Reshaping a nanobody against a thioredoxin family protein

The starting design is a nanobody, a single antibody domain, modelled against a thioredoxin family protein from Actinomycetota. Every structure and binding effect described here is a computed prediction rather than a measurement.

Target sequence: MRITILTQASCHACDQAKLVLSRLAADYSFRVETIGLDTDEGRALAARNGVMFAPGVLIDGVMFSYGRLSEKRLRRHLSRSAVDTPGQPGPDRRRPSAAAHHNELHK

Starting nanobody: EVQLVESGGGLVQAGGSLRLSCAASGSSTSTAVMRWYRQAPGKQRELVASIDFFGITKYVDSVKGRFTISRDNAENTLYLQMNSLKPEDTAVYYCWDKGYDLGGRDYWGQGTQVTVSS

The predicted pose of the binder on its target:
């Protein structure tokens, strides 16, 4: 799974979306590509997907959201993708296996 | 296929410095969550440092202020700068890349030995 974030400078909502993605990376496996809205590629993707303001978020090239990224909505989407994987159980939601190491990782 | 190769380990006196490198291939370091782990003889492998796809870093408390995780995306390489080394830092150091498919495997390097003498 590849998540594309369309960003611009001096963008509080972009900074918040990055924090959302960083938190979700603890529980889910995905790659993140960052594309600036000041590039030809970023402008084309924004226009094609109807991104009215930053950030734009695409999942595997498909429009997911623009503006404020909802952690709850994205987590729900990622959880459905994990459950729908053939022959694989969904992620363990009781306590992530990394929770026991949480204090060792922080700060 | 992601492959990770560590280098830069060796023998160093306490208070010294080393810089570990992890050359990645088969994926871009700029899009990954990557980490350094270490394993001392007779101990469990432990997390040392983590960097995500936005450059947000985290460290285990025992190395904060001494170790710095970084990467060079143009060279597709992860680094660990280790300063003020102590004998208790002696371990095999491993590079780690989080897999990007659901239920996929994590990727591990073969490790590089760091030995800190008093």
């Amino acid at each position: 799974m590849r998540i594309t974030i369309l960003t611009q400078a001096s963008c509080h909502a972009c900074d918040q979306a990055k924090l959302v993605l960083s938190r979700l990376a603890a529980d889910y496996s995905f790659r993140v590509e960052t594309i600036g809205l000041d590039t030809d590629e970023g402008r084309a993707l924004a226009a094609r997907n109807g991104v009215m303001f930053a950030p734009g978020v695409l999942i595997d090239g498909v429009m997911f959201s623009y503006g404020r990224l909802s952690e709850k909505r994205l987590r729900r989407h990622l959880s459905r993708s994990a459950v729908d994987t053939p022959g694989q159980p969904g992620p363990d939601r009781r306590r992530p296996s990394a929770a026991a190491h949480h204090n060792e990782l922080h700060k | 296929e992601v492959q990770l190769v560590e280098s830069g380990g060796g023998l160093v006196q306490a208070g010294g410095s080393l810089r570990l490198s992890c050359a990645a291939s088969g994926s871009s370091t700029s899009t990954a969550v990557m980490r350094w782990y270490r394993q001392a003889p007779g101990k469990q492998r432990e997390l040392v440092a983590s960097i995500d796809f936005f450059g947000i870093t985290k460290y285990v408390d025992s190395v904060k202020g001494r170790f710095t995780i970084s990467r060079d995306n143009a060279e597709n390489t992860l680094y660990l700068q280790m300063n003020s080394l102590k004998p208790e830092d002696t371990a095999v150091y491993y590079c780690w890349d989080k897999g990007y498919d659901l239920g996929g495997r994590d990727y591990w390097g073969q490790g590089t030995q760091v030995t800190v003498s008093s």

Residues are numbered sequentially along each chain, without an antibody numbering scheme. The nanobody sits against a target helix and the neighboring strand. From its CDR2 loop, Phe53 and Phe54 cover a largely hydrophobic patch around target Leu21 and Val32, while Asp52 hydrogen bonds to target Ser22. CDR1 runs along the strand, where Thr31 pairs backbone to backbone with target Val32. From CDR3, Asp97 forms a salt bridge with target Arg31, and Lys98 rests on target Ser29.

Each round makes one substitution in the parent sequence, meaning the best nanobody so far, and is judged against it.

Round 1. Glutamate in place of Phe54 is predicted to weaken binding severely. The CDR2 phenylalanine lies against target Ile5, Lys18, Leu21 and Val32, and without it the model finds no reliable placement. Even with a lysine nearby, this greasy surface probably cannot accommodate a charge. The parent stays.

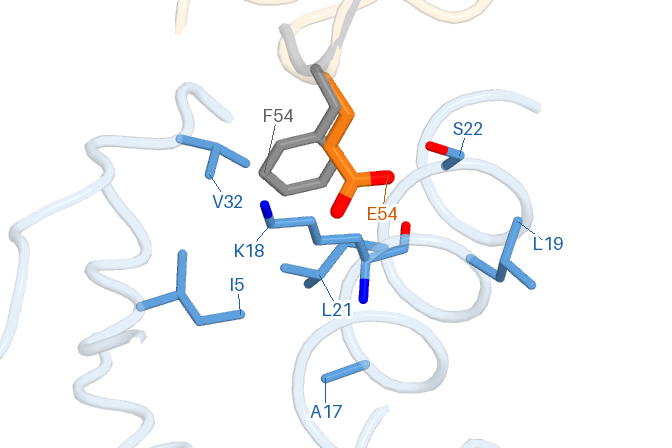
Glutamate in place of Phe54, overlaid on the earlier pose near target Ile5, Lys18, Leu21 and Val32, with the old side chain gray, the new one orange and target residues blue. Only one of the repeated predictions is pictured each time, with dashes for its possible hydrogen bonds; the description keeps to bonds found in a majority of the models.

Round 2. Threonine in place of Ser28, in CDR1, leaves predicted affinity about level. Both side chains only graze target Arg31. The pose shifts, settling binder Ala32 against that arginine and letting Lys98 hydrogen bond to the backbone of target Ala25, but to no net benefit. Serine is kept.

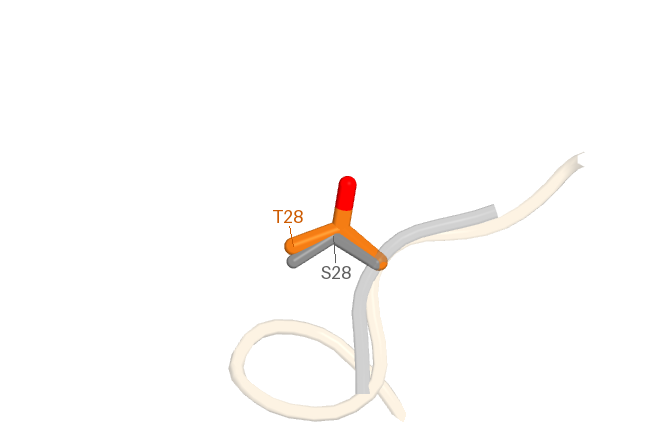
Threonine in place of Ser28, with the old binder overlaid on the new pose and no target residue close enough to draw.

Round 3. With aspartate in place of Ser28, predicted affinity rises. The nanobody shifts, and a glancing contact becomes a hydrogen bond from the residue's backbone to target Arg31. A negative charge may also suit the neighborhood of an arginine, although no salt bridge appears. Asp28 joins the parent sequence.

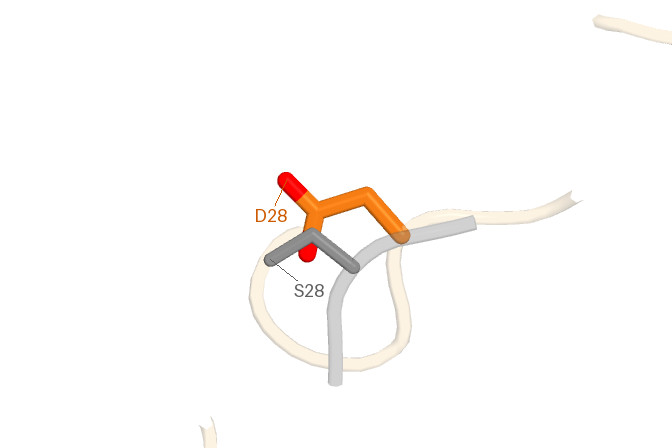
Aspartate in place of Ser28, with no target residue near enough to show.

Round 4. Leucine in place of Tyr59 is predicted to be harmless, though no improvement. The CDR2 tyrosine shares a backbone hydrogen bond with His106 near the target's end, whereas leucine, in a shifted pose, makes no lasting contact. That outlying bond seems to matter little. The parent is unchanged.

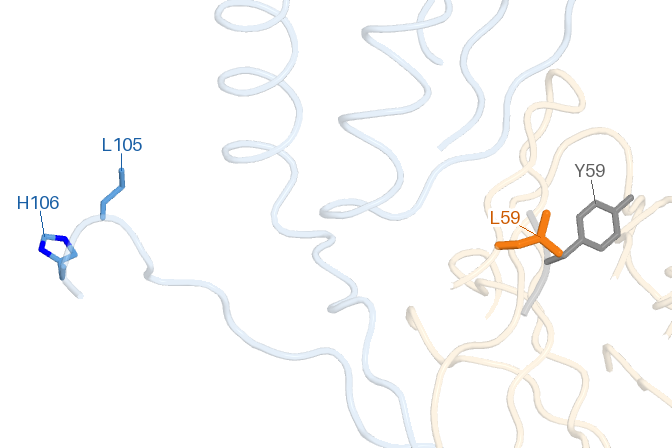
Leucine in place of Tyr59, beside target Leu105 and His106.

Round 5. Valine in place of Phe53 makes the nanobody far less likely to bind, by the model. The ring spans target Leu21, Ala25, Phe30 and Val32, bridging helix and strand. Valine is hydrophobic too but presumably too short to do this, and no dependable pose emerges. Phe53 remains.

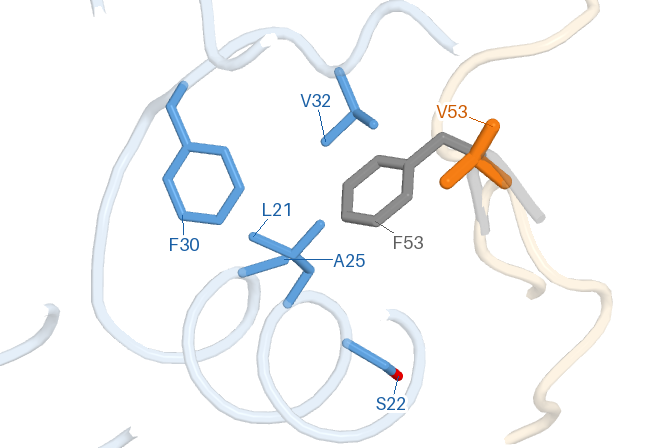
Valine in place of Phe53, among target Leu21, Ala25, Phe30 and Val32.

Round 6. Tyrosine in place of Asp97 sends predicted affinity sharply down. The salt bridge to target Arg31 disappears, and in the shifted complex tyrosine merely brushes the arginine. A bulky neutral ring appears to be a poor stand-in for the compact acid, which is retained.

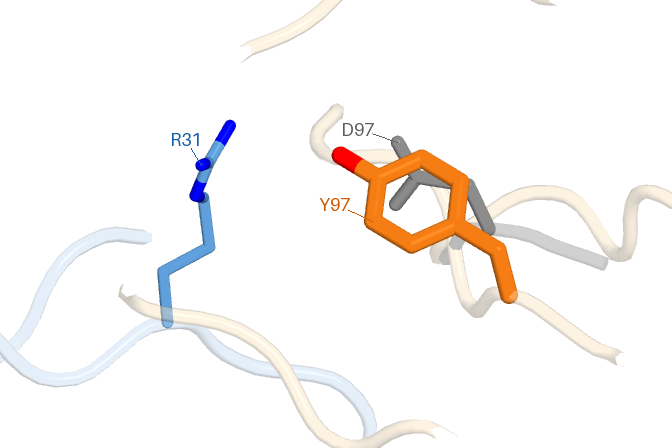
Tyrosine in place of Asp97, next to target Arg31.

Round 7. Valine in place of the binder's Ala32 has little effect on predicted binding. This CDR1 position goes from hardly meeting target Arg31 to resting against it. As the pose adjusts, binder Tyr100 gains a hydrogen bond to the backbone of target Phe30, but the Asp97 salt bridge is lost. The changes may cancel, and alanine stays.

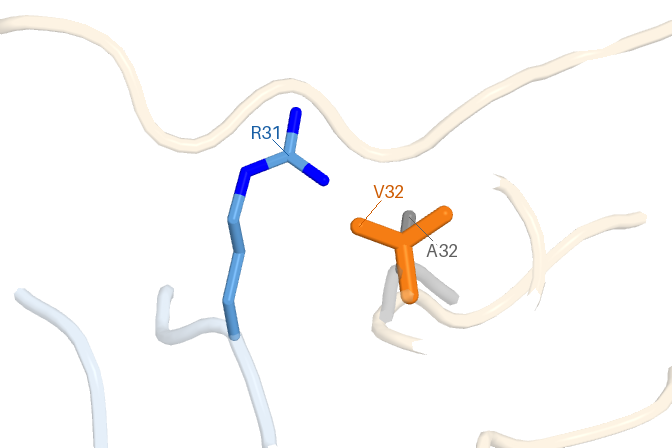
Valine in place of Ala32, alongside target Arg31.

Round 8. Threonine in place of Ser30 is predicted to be very harmful. The CDR1 serine just reaches target Val32, while threonine holds no consistent contact, and the altered pose takes Phe53 off target Leu21. The added methyl may disturb the loop, since serine's own contact hardly explains so large an effect. The substitution is dropped.

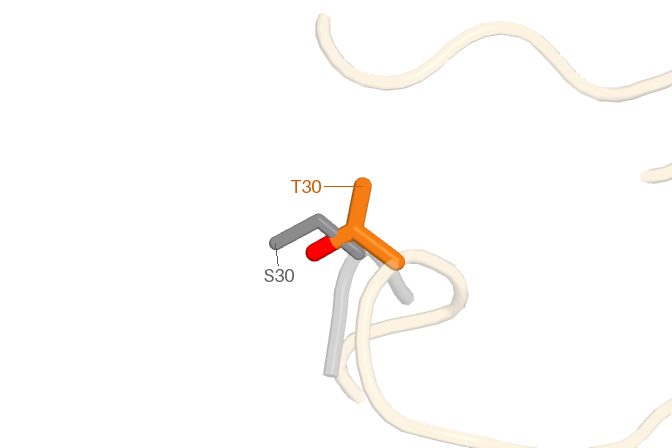
Threonine in place of Ser30, with no target residue within drawing distance.

Round 9. With glutamine in place of the binder's Ala32, predicted affinity is lower. Unlike alanine, glutamine presses against target Arg31 and hydrogen bonds to the backbone of target Val32, and binder Trp108 picks up target Pro96. However, the pose moves, and binder Ser27, Asp28 and Thr31 all lose hydrogen bonds to Arg31. The longer side chain seems to displace more than it adds, so the parent stands.

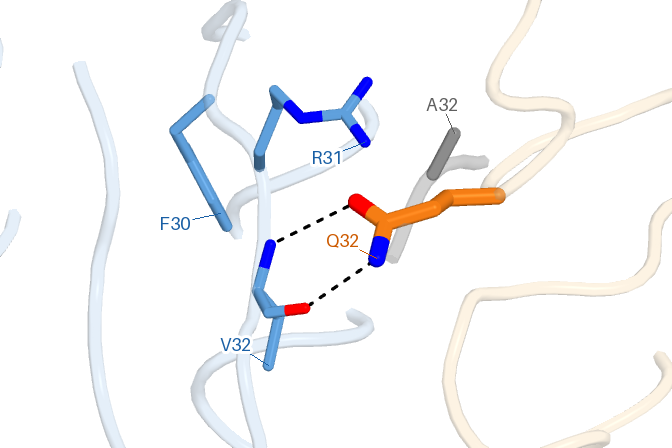
Glutamine in place of Ala32, near target Phe30, Arg31 and Val32.

Round 10. Valine in place of Thr31 is predicted to weaken binding greatly. The two are similar in shape, and valine keeps the backbone pairing with target Val32 while also reaching target Glu33. But it lacks a hydroxyl, and the hydrogen bond to target Arg31 vanishes, as does that from Asp28 in the shifted pose. New CDR3 contacts with target Met1 and Ser81 evidently do not compensate. Threonine is kept.

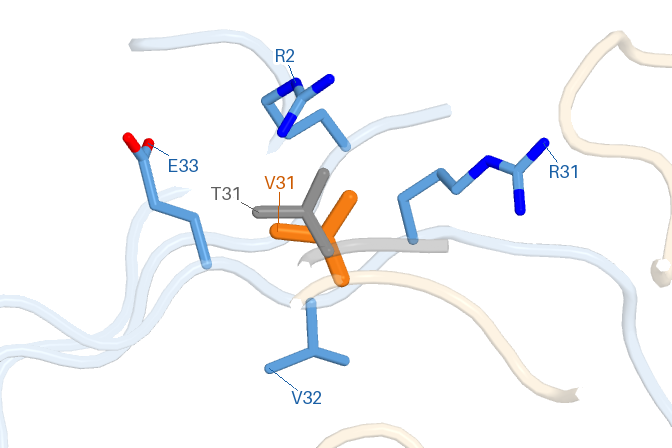
Valine in place of Thr31, with target Arg2, Arg31, Val32 and Glu33.

Round 11. Given leucine in place of Phe53, predicted affinity falls steeply. Leucine is larger than the valine tried earlier, yet again the model cannot settle on a pose. The patch between target Leu21 and Phe30 may need a broad, flat ring as well as hydrophobicity. The parent keeps its phenylalanine.

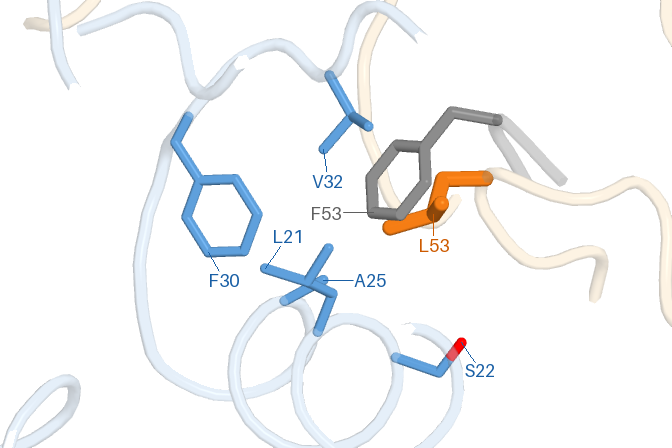
Leucine in place of Phe53, facing target Leu21, Ala25, Phe30 and Val32.

Round 12. Glutamine in place of Lys98 is predicted to strengthen binding. Like lysine, it leans on target Ser29, and with a shift in pose it adds hydrogen bonds to the backbones of target Ala25 and Tyr28. Those bonds could help, as could removing a positive charge that faces an arginine-rich target. Gln98 is carried forward.

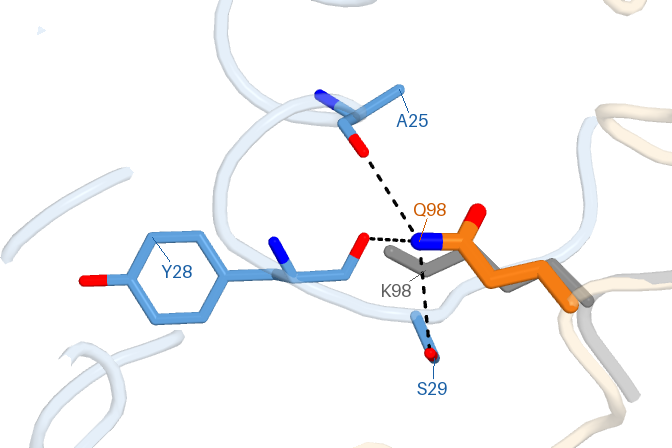
Glutamine in place of Lys98, with the old binder overlaid on the new pose near target Ala25, Tyr28 and Ser29.

Round 13. Glutamine in place of Asp28 lowers predicted affinity. The backbone hydrogen bond to target Arg31 survives a shift in pose, so that bond alone does not explain aspartate's advantage. With serine, threonine and glutamine all neutral in charge, the acid itself may be what helps. Asp28 stays.

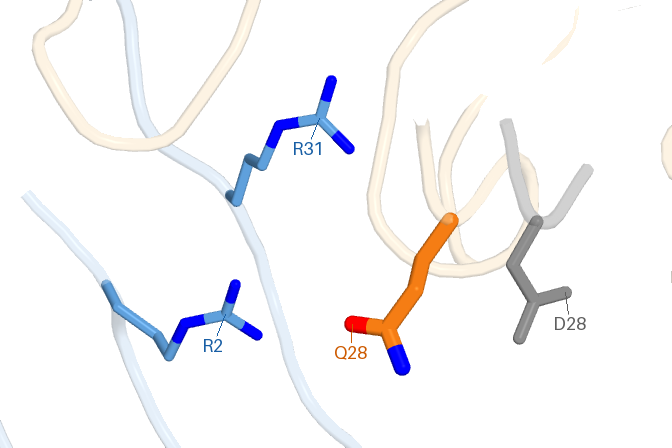
Glutamine in place of Asp28, near target Arg2 and Arg31.

Round 14. With isoleucine in place of the binder's Ala32, the design is less likely to bind, by the model. Isoleucine meets target Arg31 more fully than alanine, but the pose moves, and the arginine loses both its hydrogen bond with Ser27 and its salt bridge with Asp97. Valine also broke that bridge at no net cost, so the extra bulk may be the difference. Alanine is retained.

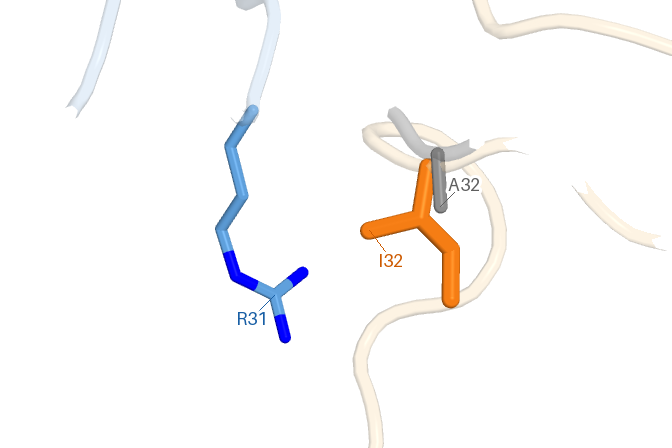
Isoleucine in place of Ala32, beside target Arg31.

Round 15. Valine in place of Gln98 is predicted to be helpful. The nanobody takes a different pose, in which valine only skims target Ser29 and the hydrogen bonds to target Ala25 and Tyr28 are gone. The contacts do not explain the gain. Those bonds look dispensable, and what both improvements here share is the absence of lysine's charge. Val98 enters the parent sequence.

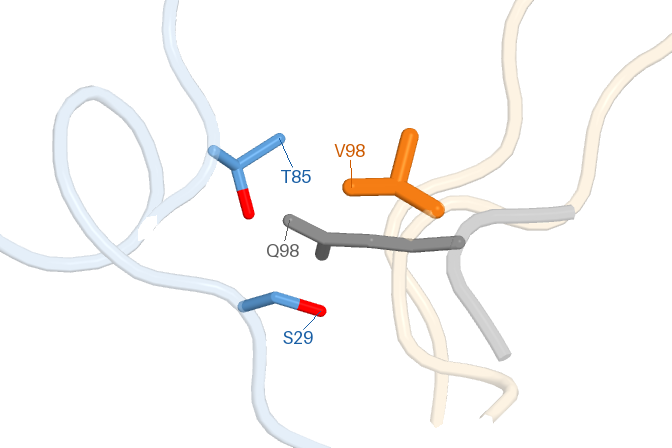
Valine in place of Gln98, with the old binder overlaid on the new pose near target Ser29 and Thr85.

Round 16. Aspartate in place of Phe53 brings a large drop in predicted affinity, with no credible pose. It removes the ring from target Leu21, Ala25, Phe30 and Val32 and offers that nonpolar surface a charge. As with valine and leucine, the missing ring is the likely cause. The parent holds.

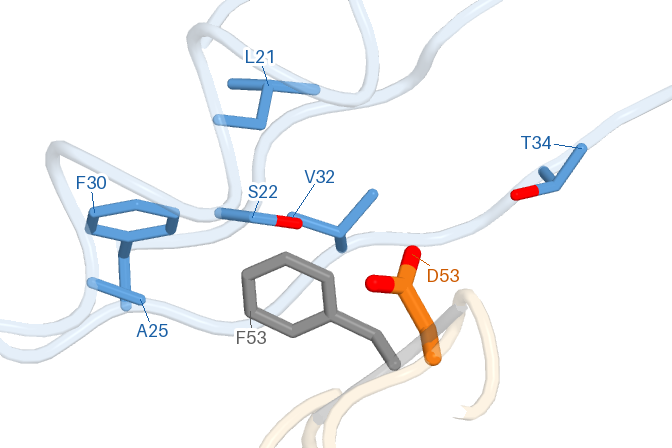
Aspartate in place of Phe53, overlaid on the earlier pose near target Leu21, Ala25, Phe30 and Val32.

Round 17. With isoleucine in place of Thr31, predicted affinity is much lower. Backbone pairing with target Val32 persists, but the packing there and the hydrogen bond to target Arg31 are lost. In the shifted pose, Asp28 trades its backbone bond for salt bridges with target Arg2 and Arg31, Ser30's backbone bonds to Arg31, and Phe53 leaves target Leu21. As with valine, the missing hydroxyl is a plausible cause, and Thr31 stays.

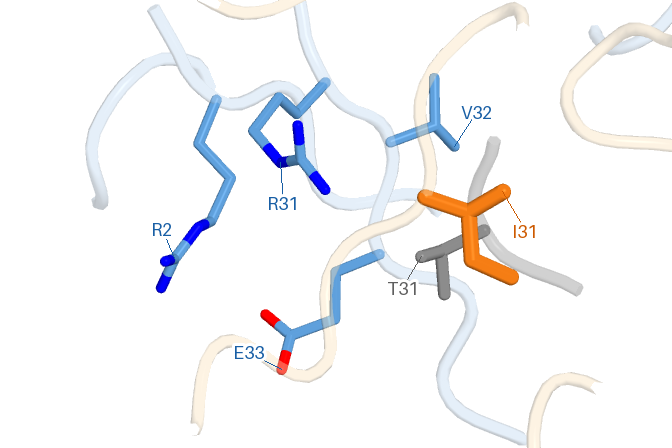
Isoleucine in place of Thr31, with target Arg2, Arg31, Val32 and Glu33.

The best design overall comes from round 15, with aspartate in place of Ser28 and valine in place of Lys98. Its interface is modelled with confidence, and its predicted affinity is far higher than at the start.

Final nanobody: EVQLVESGGGLVQAGGSLRLSCAASGSDTSTAVMRWYRQAPGKQRELVASIDFFGITKYVDSVKGRFTISRDNAENTLYLQMNSLKPEDTAVYYCWDVGYDLGGRDYWGQGTQVTVSS

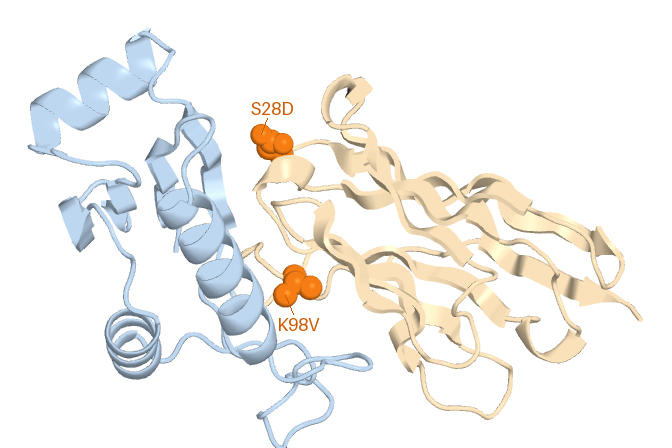
The whole final complex, with the target pale blue, the binder pale orange and the side chains that differ from the start as orange spheres.

Against this target, the predictions favor two anchors. One is aromatic: binder Phe53 and Phe54 cover the patch around target Leu21 and Val32, bordered by Asp52's hydrogen bond to target Ser22, which no substitution tests. The other is a polar network around target Arg31, built from the binder's Thr31 hydroxyl, Asp97 carboxylate and Asp28 backbone, with Thr31 also pairing with the target strand.

Around those anchors, the model prefers an acid at binder position 28, serine at 30, a small residue at 32 and an uncharged one at 98, where valine does best of those tried. It disfavors smaller aliphatic side chains at 53, acids at 53 or 54, hydrophobic replacements at 31 and tyrosine at 97. Above all, avoid adding bulk that wins a local contact while disturbing the bonds to target Arg31.